# Tuning a minibinder against a Bacteroidota NUDIX protein

The binder covered a loop-rich surface of a NUDIX domain-containing protein from Bacteroidota, where aromatic and other nonpolar side chains lay among lysines, an arginine and a few glutamates.

Target sequence: MAKQSAGILLYRFVDGEPEVLLVHPGGPFWRKKDLNAWSIPKGEIEKDELPEQTAVREFKEETGADISLDKAVKLPEIIQKGGKKVYAWAVEGNLDPNSIKSNLFDLEWPPKSGQIQQFPEIDKAAWFDLPTAKEKMLESQQPLLEYLEKIIQTKN

Starting sequence of the 93-residue binder: SEEEEEFEEIKEEAAAYAAALLESEIEKYLRERRRRYGGRFLPEEEAERKARYVGALVRDVLRALEEGEILTPRQVHRMGEEYMERYRRAVER

Computed backbone of the complex, before any changes:
């Protein structure tokens, strides 16, 4: 059975151009990969949790910031290879990426070393314009940018 | 390509970490079981079962990565815990 996750595509405008907030996974596995490695803030839906509850909870856990879905636009779902669904909401807002506070995780690293090190779940956050975001995002999430463009055009 | 090499490295590191985690947990369990029950066990059978369960975990980690998941250390730990429980049940029937 494929797992499900939910997240938030936070966007803003700088000089009339849209930008999106993406996060980069922490820990040793992903430390060297920049392209096709960034994601919207998201996480797995827990038992008895609604997708919108997950999106808000994970945004707080990964960025330290609260967010409301009162004015959010629900985006079409993404289906990853293997059938996993990602639910997403577009929210207009702002956030200082340098002020994020990500939860920490303990890991024995290097493997078999006996040494426990702490790593953040998210090691960086940044705003990207849409062309750059397409290069940074996981390929499976790139349709979210197309959906956002349509929402922006409809409001004009 | 560089991106393909980076992703292969991620797969190698996650798999190595997952394998090391489960191997360590199984060895600890088997040592305690031998201490508790005292008898000789079939070392070759234990080694083969360990290799089978570690291999299955590694395949699941690699599949998740290829399916587009950003596996974190916490998620790999959770997967390892699930496999350790299956291993324990198989040994204890």
């Amino acid at each position: 059975m494929a797992k499900q996750s939910a997240g938030i595509l936070l966007y803003r405008f700088v000089d009339g151009e849209p930008e999106v907030l993406l996060v980069h996974p922490g820990g040793p596995f992903w430390r060297k990969k920049d392209l096709n490695a960034w994601s919207i803030p998201k996480g797995e839906i827990e038992k008895d949790e609604l997708p919108e509850q997950t999106a808000v909870r994970e945004f707080k856990e990964e960025t330290g910031a609260d967010i409301s879905l009162d004015k959010a636009v629900k985006l079409p779902e993404i289906i990853q290879k293997g059938g996993k669904k990602v639910y997403a909401w577009a929210v207009e807002g702002n956030l200082d990426p340098n002020s994020i506070k990500s939860n920490l995780f303990d890991l024995e690293w290097p493997p078999k070393s006996g040494q426990i090190q702490q790593f953040p779940e998210i090691d960086k956050a940044a705003w990207f314009d849409l062309p750059t975001a397409k290069e940074k995002m996981l390929e499976s999430q790139q349709p979210l940018l197309e959906y956002l463009e349509k929402i922006i055009q409809t409001k004009n | 390509s560089e991106e393909e090499e980076e992703f292969e490295e991620i797969k190698e590191e996650a798999a190595a970490y997952a394998a090391a985690l489960l191997e360590s947990e199984i060895e600890k369990y088997l040592r305690e079981r031998r201490r508790r029950y005292g008898g000789r066990f079939l070392p070759e059978e234990e080694a083969e079962r360990k290799a089978r369960y570690v291999g299955a975990l590694v395949r699941d980690v690699l599949r998740a990565l290829e399916e587009g998941e950003i596996l974190t250390p916490r998620q790999v730990h959770r997967m390892g815990e699930e496999y350790m429980e299956r291993y324990r049940r198989a040994v204890e029937r």

The binder's first helix lay against target Phe29, Trp30 and Trp109. The loop between its second and third helices reached target Pro25, Ala37 and Leu138, and the start of the third helix met target Phe29, Phe105 and Leu107. All structures and binding effects described here were computed, and none was measured. Each design was compared with the baseline, the best sequence up to that point.

## 1. T72W and P73W

Binder Thr72, in the loop, only grazed target Phe29 and Glu121, while Pro73, opening the third helix, rested on target Pro28, Phe29, Phe105 and Leu107. Swapping both for tryptophan had a strongly negative predicted effect, and the starting sequence remained the baseline. No reliable binding pose emerged. Two large rings probably overcrowded this turn, though neither swap can be blamed alone.

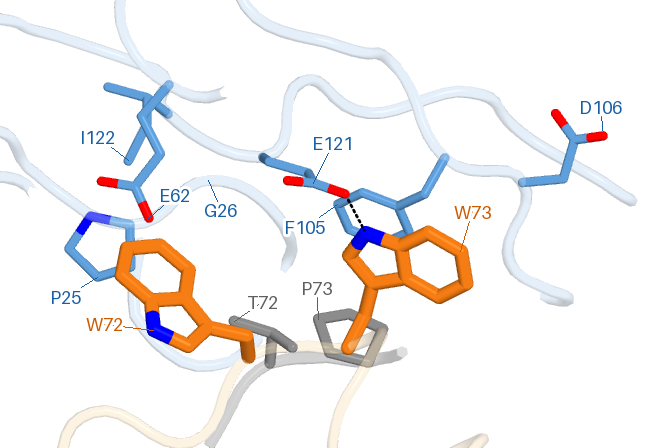
T72W and P73W near target Pro25, Phe105 and Glu121, with old side chains gray, new ones orange and target residues blue. These views use one predicted model apiece and draw its polar contacts as dashes; the description keeps to bonds found in a majority of the models.

## 2. A14Y and E66W

In the binder's first helix, Ala14 sat against target Phe29; in the second, Glu66 brushed target Lys81. Computed binding went down sharply with these swaps, and both were dropped. The binder could not be placed with confidence. Tyrosine may have been too large for the space beside Phe29, but the tryptophan could also have contributed.

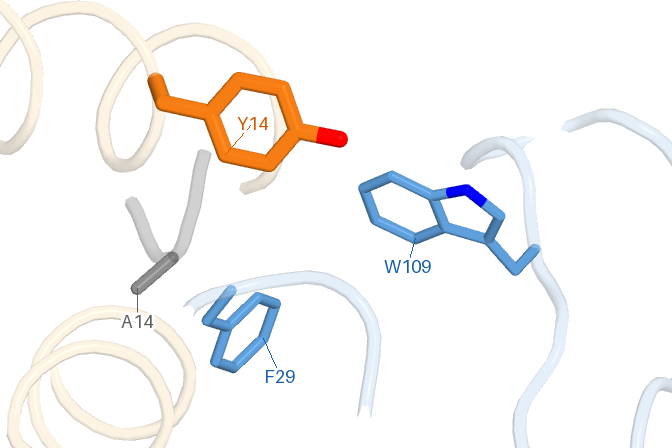
A14Y, laid onto the baseline's pose, beside target Phe29 and Trp109.

## 3. E3N

Binder Glu3, early in the first helix, leaned on target Leu35. Asparagine here was predicted to be neutral, so the baseline stood. Asn3 hydrogen-bonded to target Lys33 and Asn36, perhaps an even trade for the lost packing.

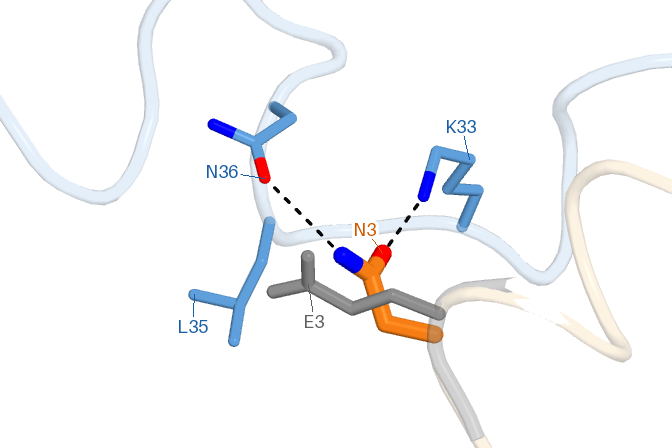
E3N with target Lys33, Leu35 and Asn36.

## 4. I70M

Ile70, in the binder's loop, nestled among target Pro25, Trp30, Ala37 and Leu138. Predicted affinity increased with methionine, and I70M entered the baseline. Met70 kept those partners and also reached target Trp38 and Ser39. Its longer, unbranched side chain probably filled this largely nonpolar pocket more completely.

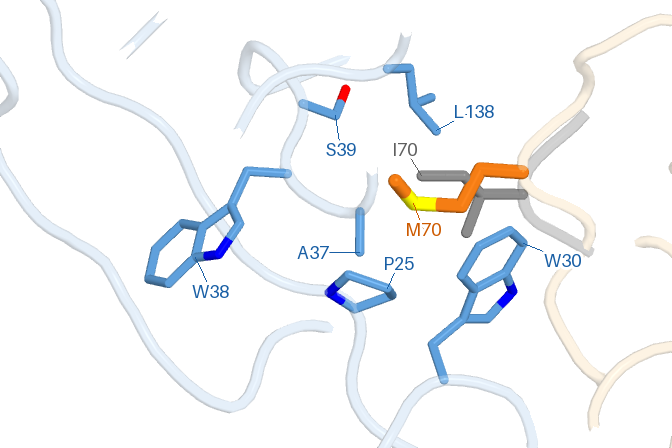
I70M among target Pro25, Trp30, Ala37, Trp38, Ser39 and Leu138.

## 5. G68D

Binder Gly68, in the same loop, lightly touched target Gln80, Leu138 and Ser140. The swap to aspartate was predicted to diminish binding and was discarded. Asp68 nevertheless formed hydrogen bonds with target Gln80 and Ser140, while binder Arg78 came near the like-charged target Lys3. That repulsion, the cost of stripping water from a carboxylate, or the loss of glycine's backbone freedom may have outweighed the new bonds.

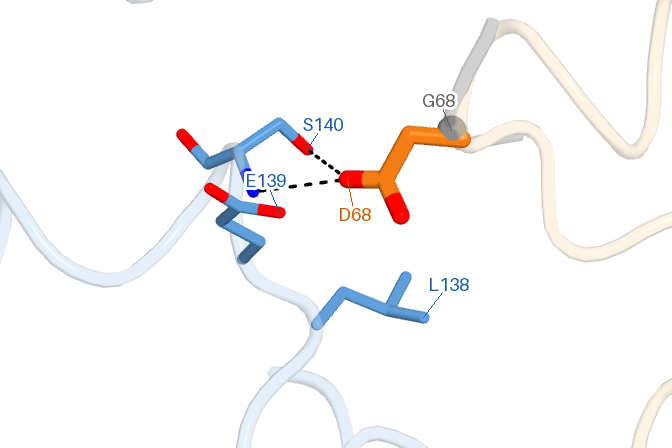
G68D beside target Leu138, Glu139 and Ser140.

## 6. L71M

The binder's loop residue Leu71 made a backbone hydrogen bond to target Trp30. With methionine, computed binding hardly moved, and the swap was not kept. The bond persisted, although binder Met70 lost contact with target Ser39. An interaction made through the backbone plausibly depended little on the side chain.

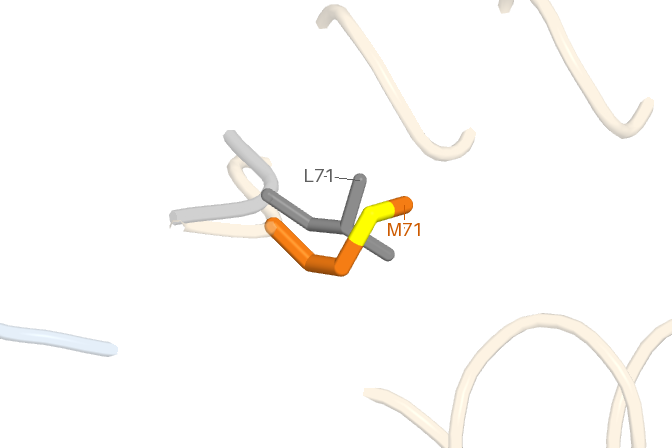
L71M, with no target residue close enough to be drawn.

## 7. T72V and P73G

Binder Thr72 skimmed target Pro25 and Phe29, and Pro73 still sat on target Pro28, Phe29, Phe105 and Leu107. This pair was predicted to be highly deleterious, leaving the baseline unchanged. Val72 gained contact with Phe105, but Gly73 scarcely reached the target. Packing was also lost between binder Glu6 and target Lys33, and between binder Arg74 and target Glu121. Removing proline's rigid ring probably loosened the helix start, though valine's share is unknown.

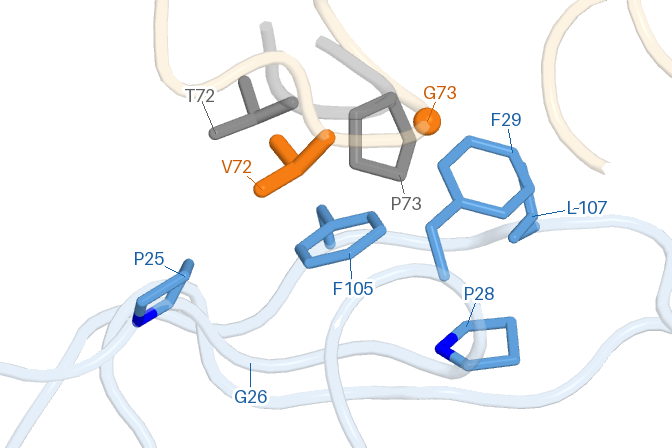
T72V and P73G near target Pro25, Pro28, Phe29, Phe105 and Leu107.

## 8. E69D and P73Q

Glu69, in the binder's loop, lay against target Lys84 in a salt bridge, while binder Pro73 occupied its nonpolar patch. Predicted affinity decreased steeply, and neither swap was retained. Asp69 kept the bridge without the packing; Gln73 touched target Gly27, Pro28, Phe29 and Leu107 but not Phe105. A flexible, polar side chain may have suited this patch poorly, although shortening residue 69 could also have mattered.

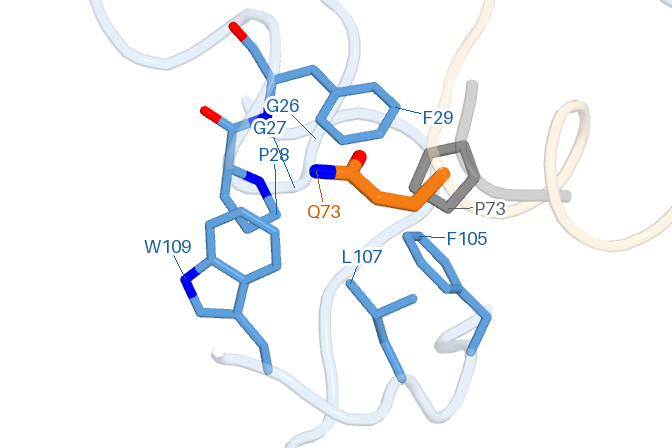
P73Q among target Gly27, Pro28, Phe29, Phe105 and Leu107.

## 9. L71V and R74L

Binder Leu71 held its backbone bond to target Trp30. Arg74, in the third helix, lay against target Phe105 and formed a salt bridge with target Glu121. Together the swaps were predicted to boost binding, and both joined I70M in the baseline.

Val71 preserved the backbone bond, Leu74 touched Phe105 and Glu121 without the bridge, and binder Leu65 newly met Trp30. Leucine's nonpolar contact with the aromatic ring may have been worth more than the charge pair, or valine may have settled the loop. Neither swap was tried alone.

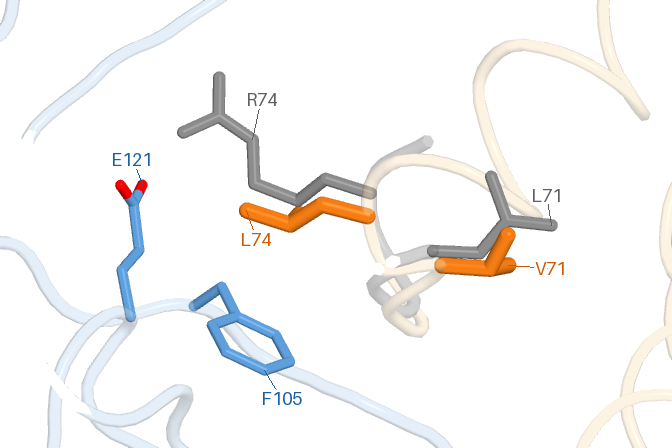
L71V and R74L with target Phe105 and Glu121.

## 10. E67N and R78K

Binder Glu67, ending the second helix, rested on target Lys81, and Arg78, in the third, paired with target Glu44. The predicted effect was neutral, and the baseline held. Asn67 kept the Lys81 contact, Lys78 kept the salt bridge, and binder Gly68 gained a backbone hydrogen bond to target Gln80. Each replacement apparently did much the same job as its predecessor.

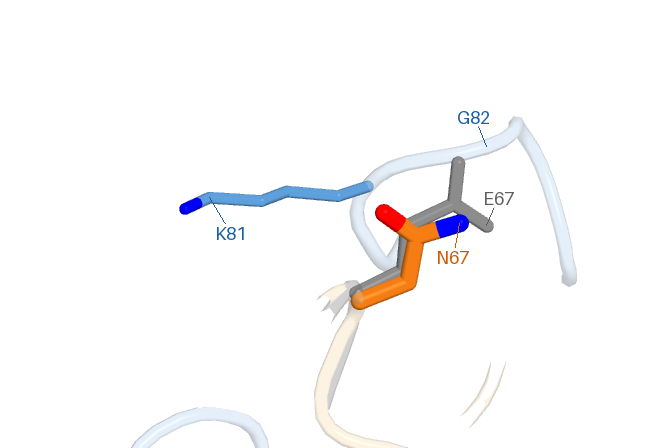
E67N beside target Lys81 and Gly82.

## 11. E67N

Here binder Glu67, the neighbor of target Lys81, was swapped alone. Predicted affinity stayed about level, so glutamate remained. The Lys81 contact survived, and the bond from binder Gly68 to target Gln80 reappeared. This tied the new bond to E67N and suggested that R78K had not been masking a benefit.

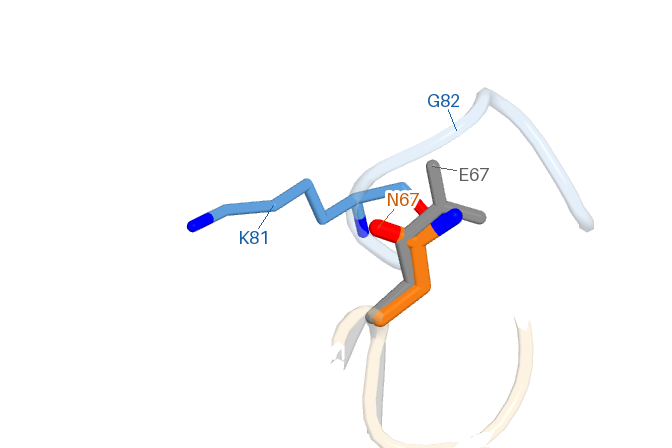
The single swap E67N with target Lys81 and Gly82.

## 12. Q75K

Gln75, in the binder's third helix, made only glancing contact with target Glu44 and Lys84. Lysine left computed binding essentially unchanged and was not adopted. It formed a salt bridge with Glu44 but also approached the positive Lys84. Binder Met70 lost target Trp38 and Ser39, and binder Val76 lost target Phe29. Repulsion and poorer packing may have canceled the attraction.

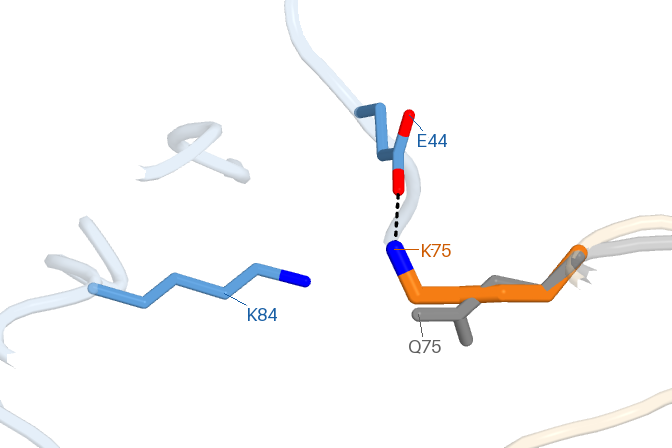
Q75K with target Glu44 and Lys84.

## 13. E12R and E67N

Binder Glu12, in the first helix, had no lasting contact with the target, while Glu67 touched target Lys81. The combination was predicted to be neutral and was set aside. Asn67 met target Lys81 and Gly82, and binder Gly68 again bonded to target Gln80. Arg12 found no steady partner, which probably explains why the charge reversal was tolerated.

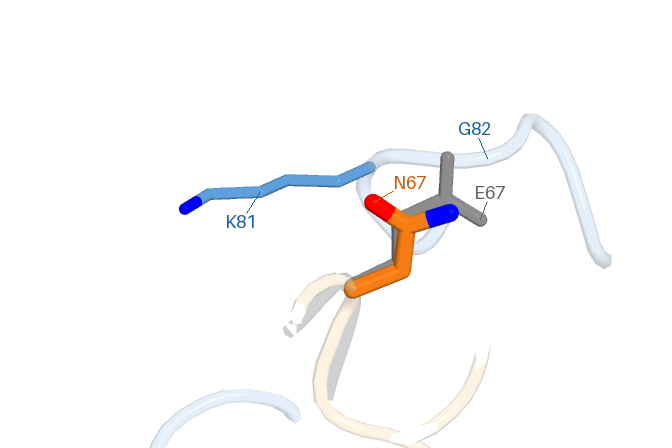
E67N next to target Lys81 and Gly82.

## 14. I10M

Ile10, in the binder's first helix, fitted against target Phe29, Trp30 and Lys33. The predicted effect of methionine was negative, so isoleucine stayed. Met10 kept the same partners, but binder Glu6, Glu13 and Glu69 lost their packing against target Lys33, Phe29 and Lys84, respectively. The extra reach that seemed useful at position 70 may here have nudged the surfaces apart.

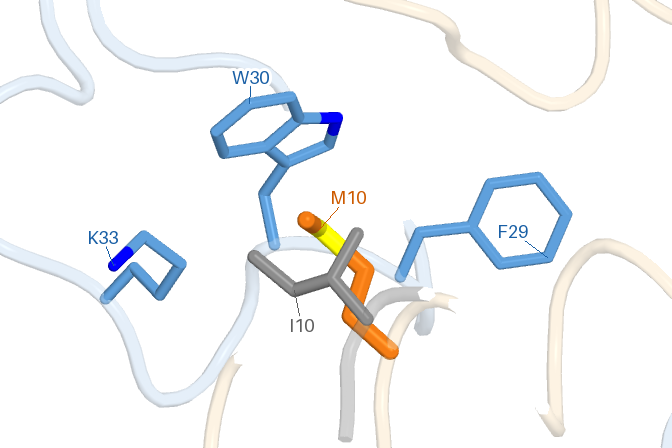
I10M against target Phe29, Trp30 and Lys33.

## 15. M70F and T72L

Binder Met70 filled the pocket extending to target Trp38 and Ser39, and Thr72 just reached target Pro25 and Phe29. Computed binding went far down, and both swaps were rejected. Phe70 kept the pocket contacts except Trp38, Leu72 pressed on Pro25, and binder Leu74 lost target Phe105 and Glu121. Added bulk at either position may have displaced the start of the third helix.

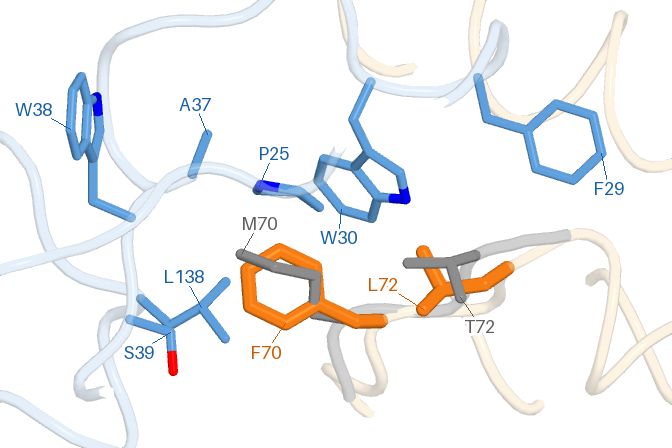
M70F and T72L among target Pro25, Phe29, Trp30, Trp38 and Leu138.

## The final design

The best design carried I70M, L71V and R74L. Its predicted affinity increased greatly over the start, and its interface was modelled with confidence.

Final sequence: SEEEEEFEEIKEEAAAYAAALLESEIEKYLRERRRRYGGRFLPEEEAERKARYVGALVRDVLRALEEGEMVTPLQVHRMGEEYMERYRRAVER

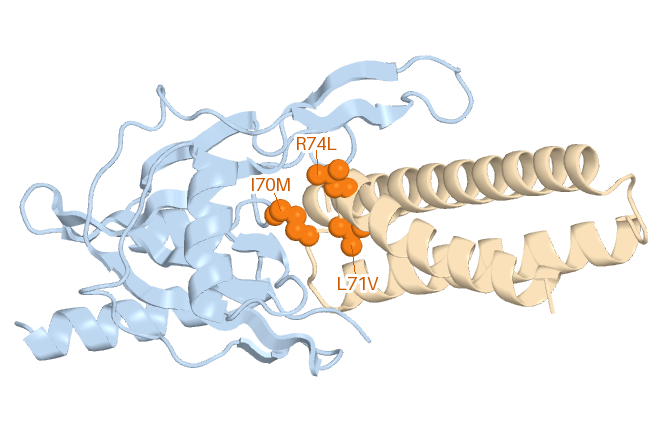
The final complex, with the target pale blue, the binder pale orange and side chains that differ from the start as orange spheres.

## What this target wants from a binder

The predictions favored closely fitted nonpolar side chains: methionine at binder position 70, proline at 73, and valine at 71 together with leucine at 74. In the first helix they preferred isoleucine to methionine at 10, which covered target Phe29 along with Ala14 and Tyr17.

Around this core, binder Glu6, Glu13, Glu23 and Glu69 paired with target Lys33, Arg31, Lys112 and Lys84, respectively, and either arginine or lysine at 78 met target Glu44. Extra polar contacts from swaps at 3, 67 and 75 brought no predicted gain.

The predictions argued against aspartate in place of binder Gly68. They also disfavored every design that replaced Thr72 or Pro73, or put an aromatic ring at 14, 66 or 70, although those swaps came in pairs and their individual costs remained unresolved.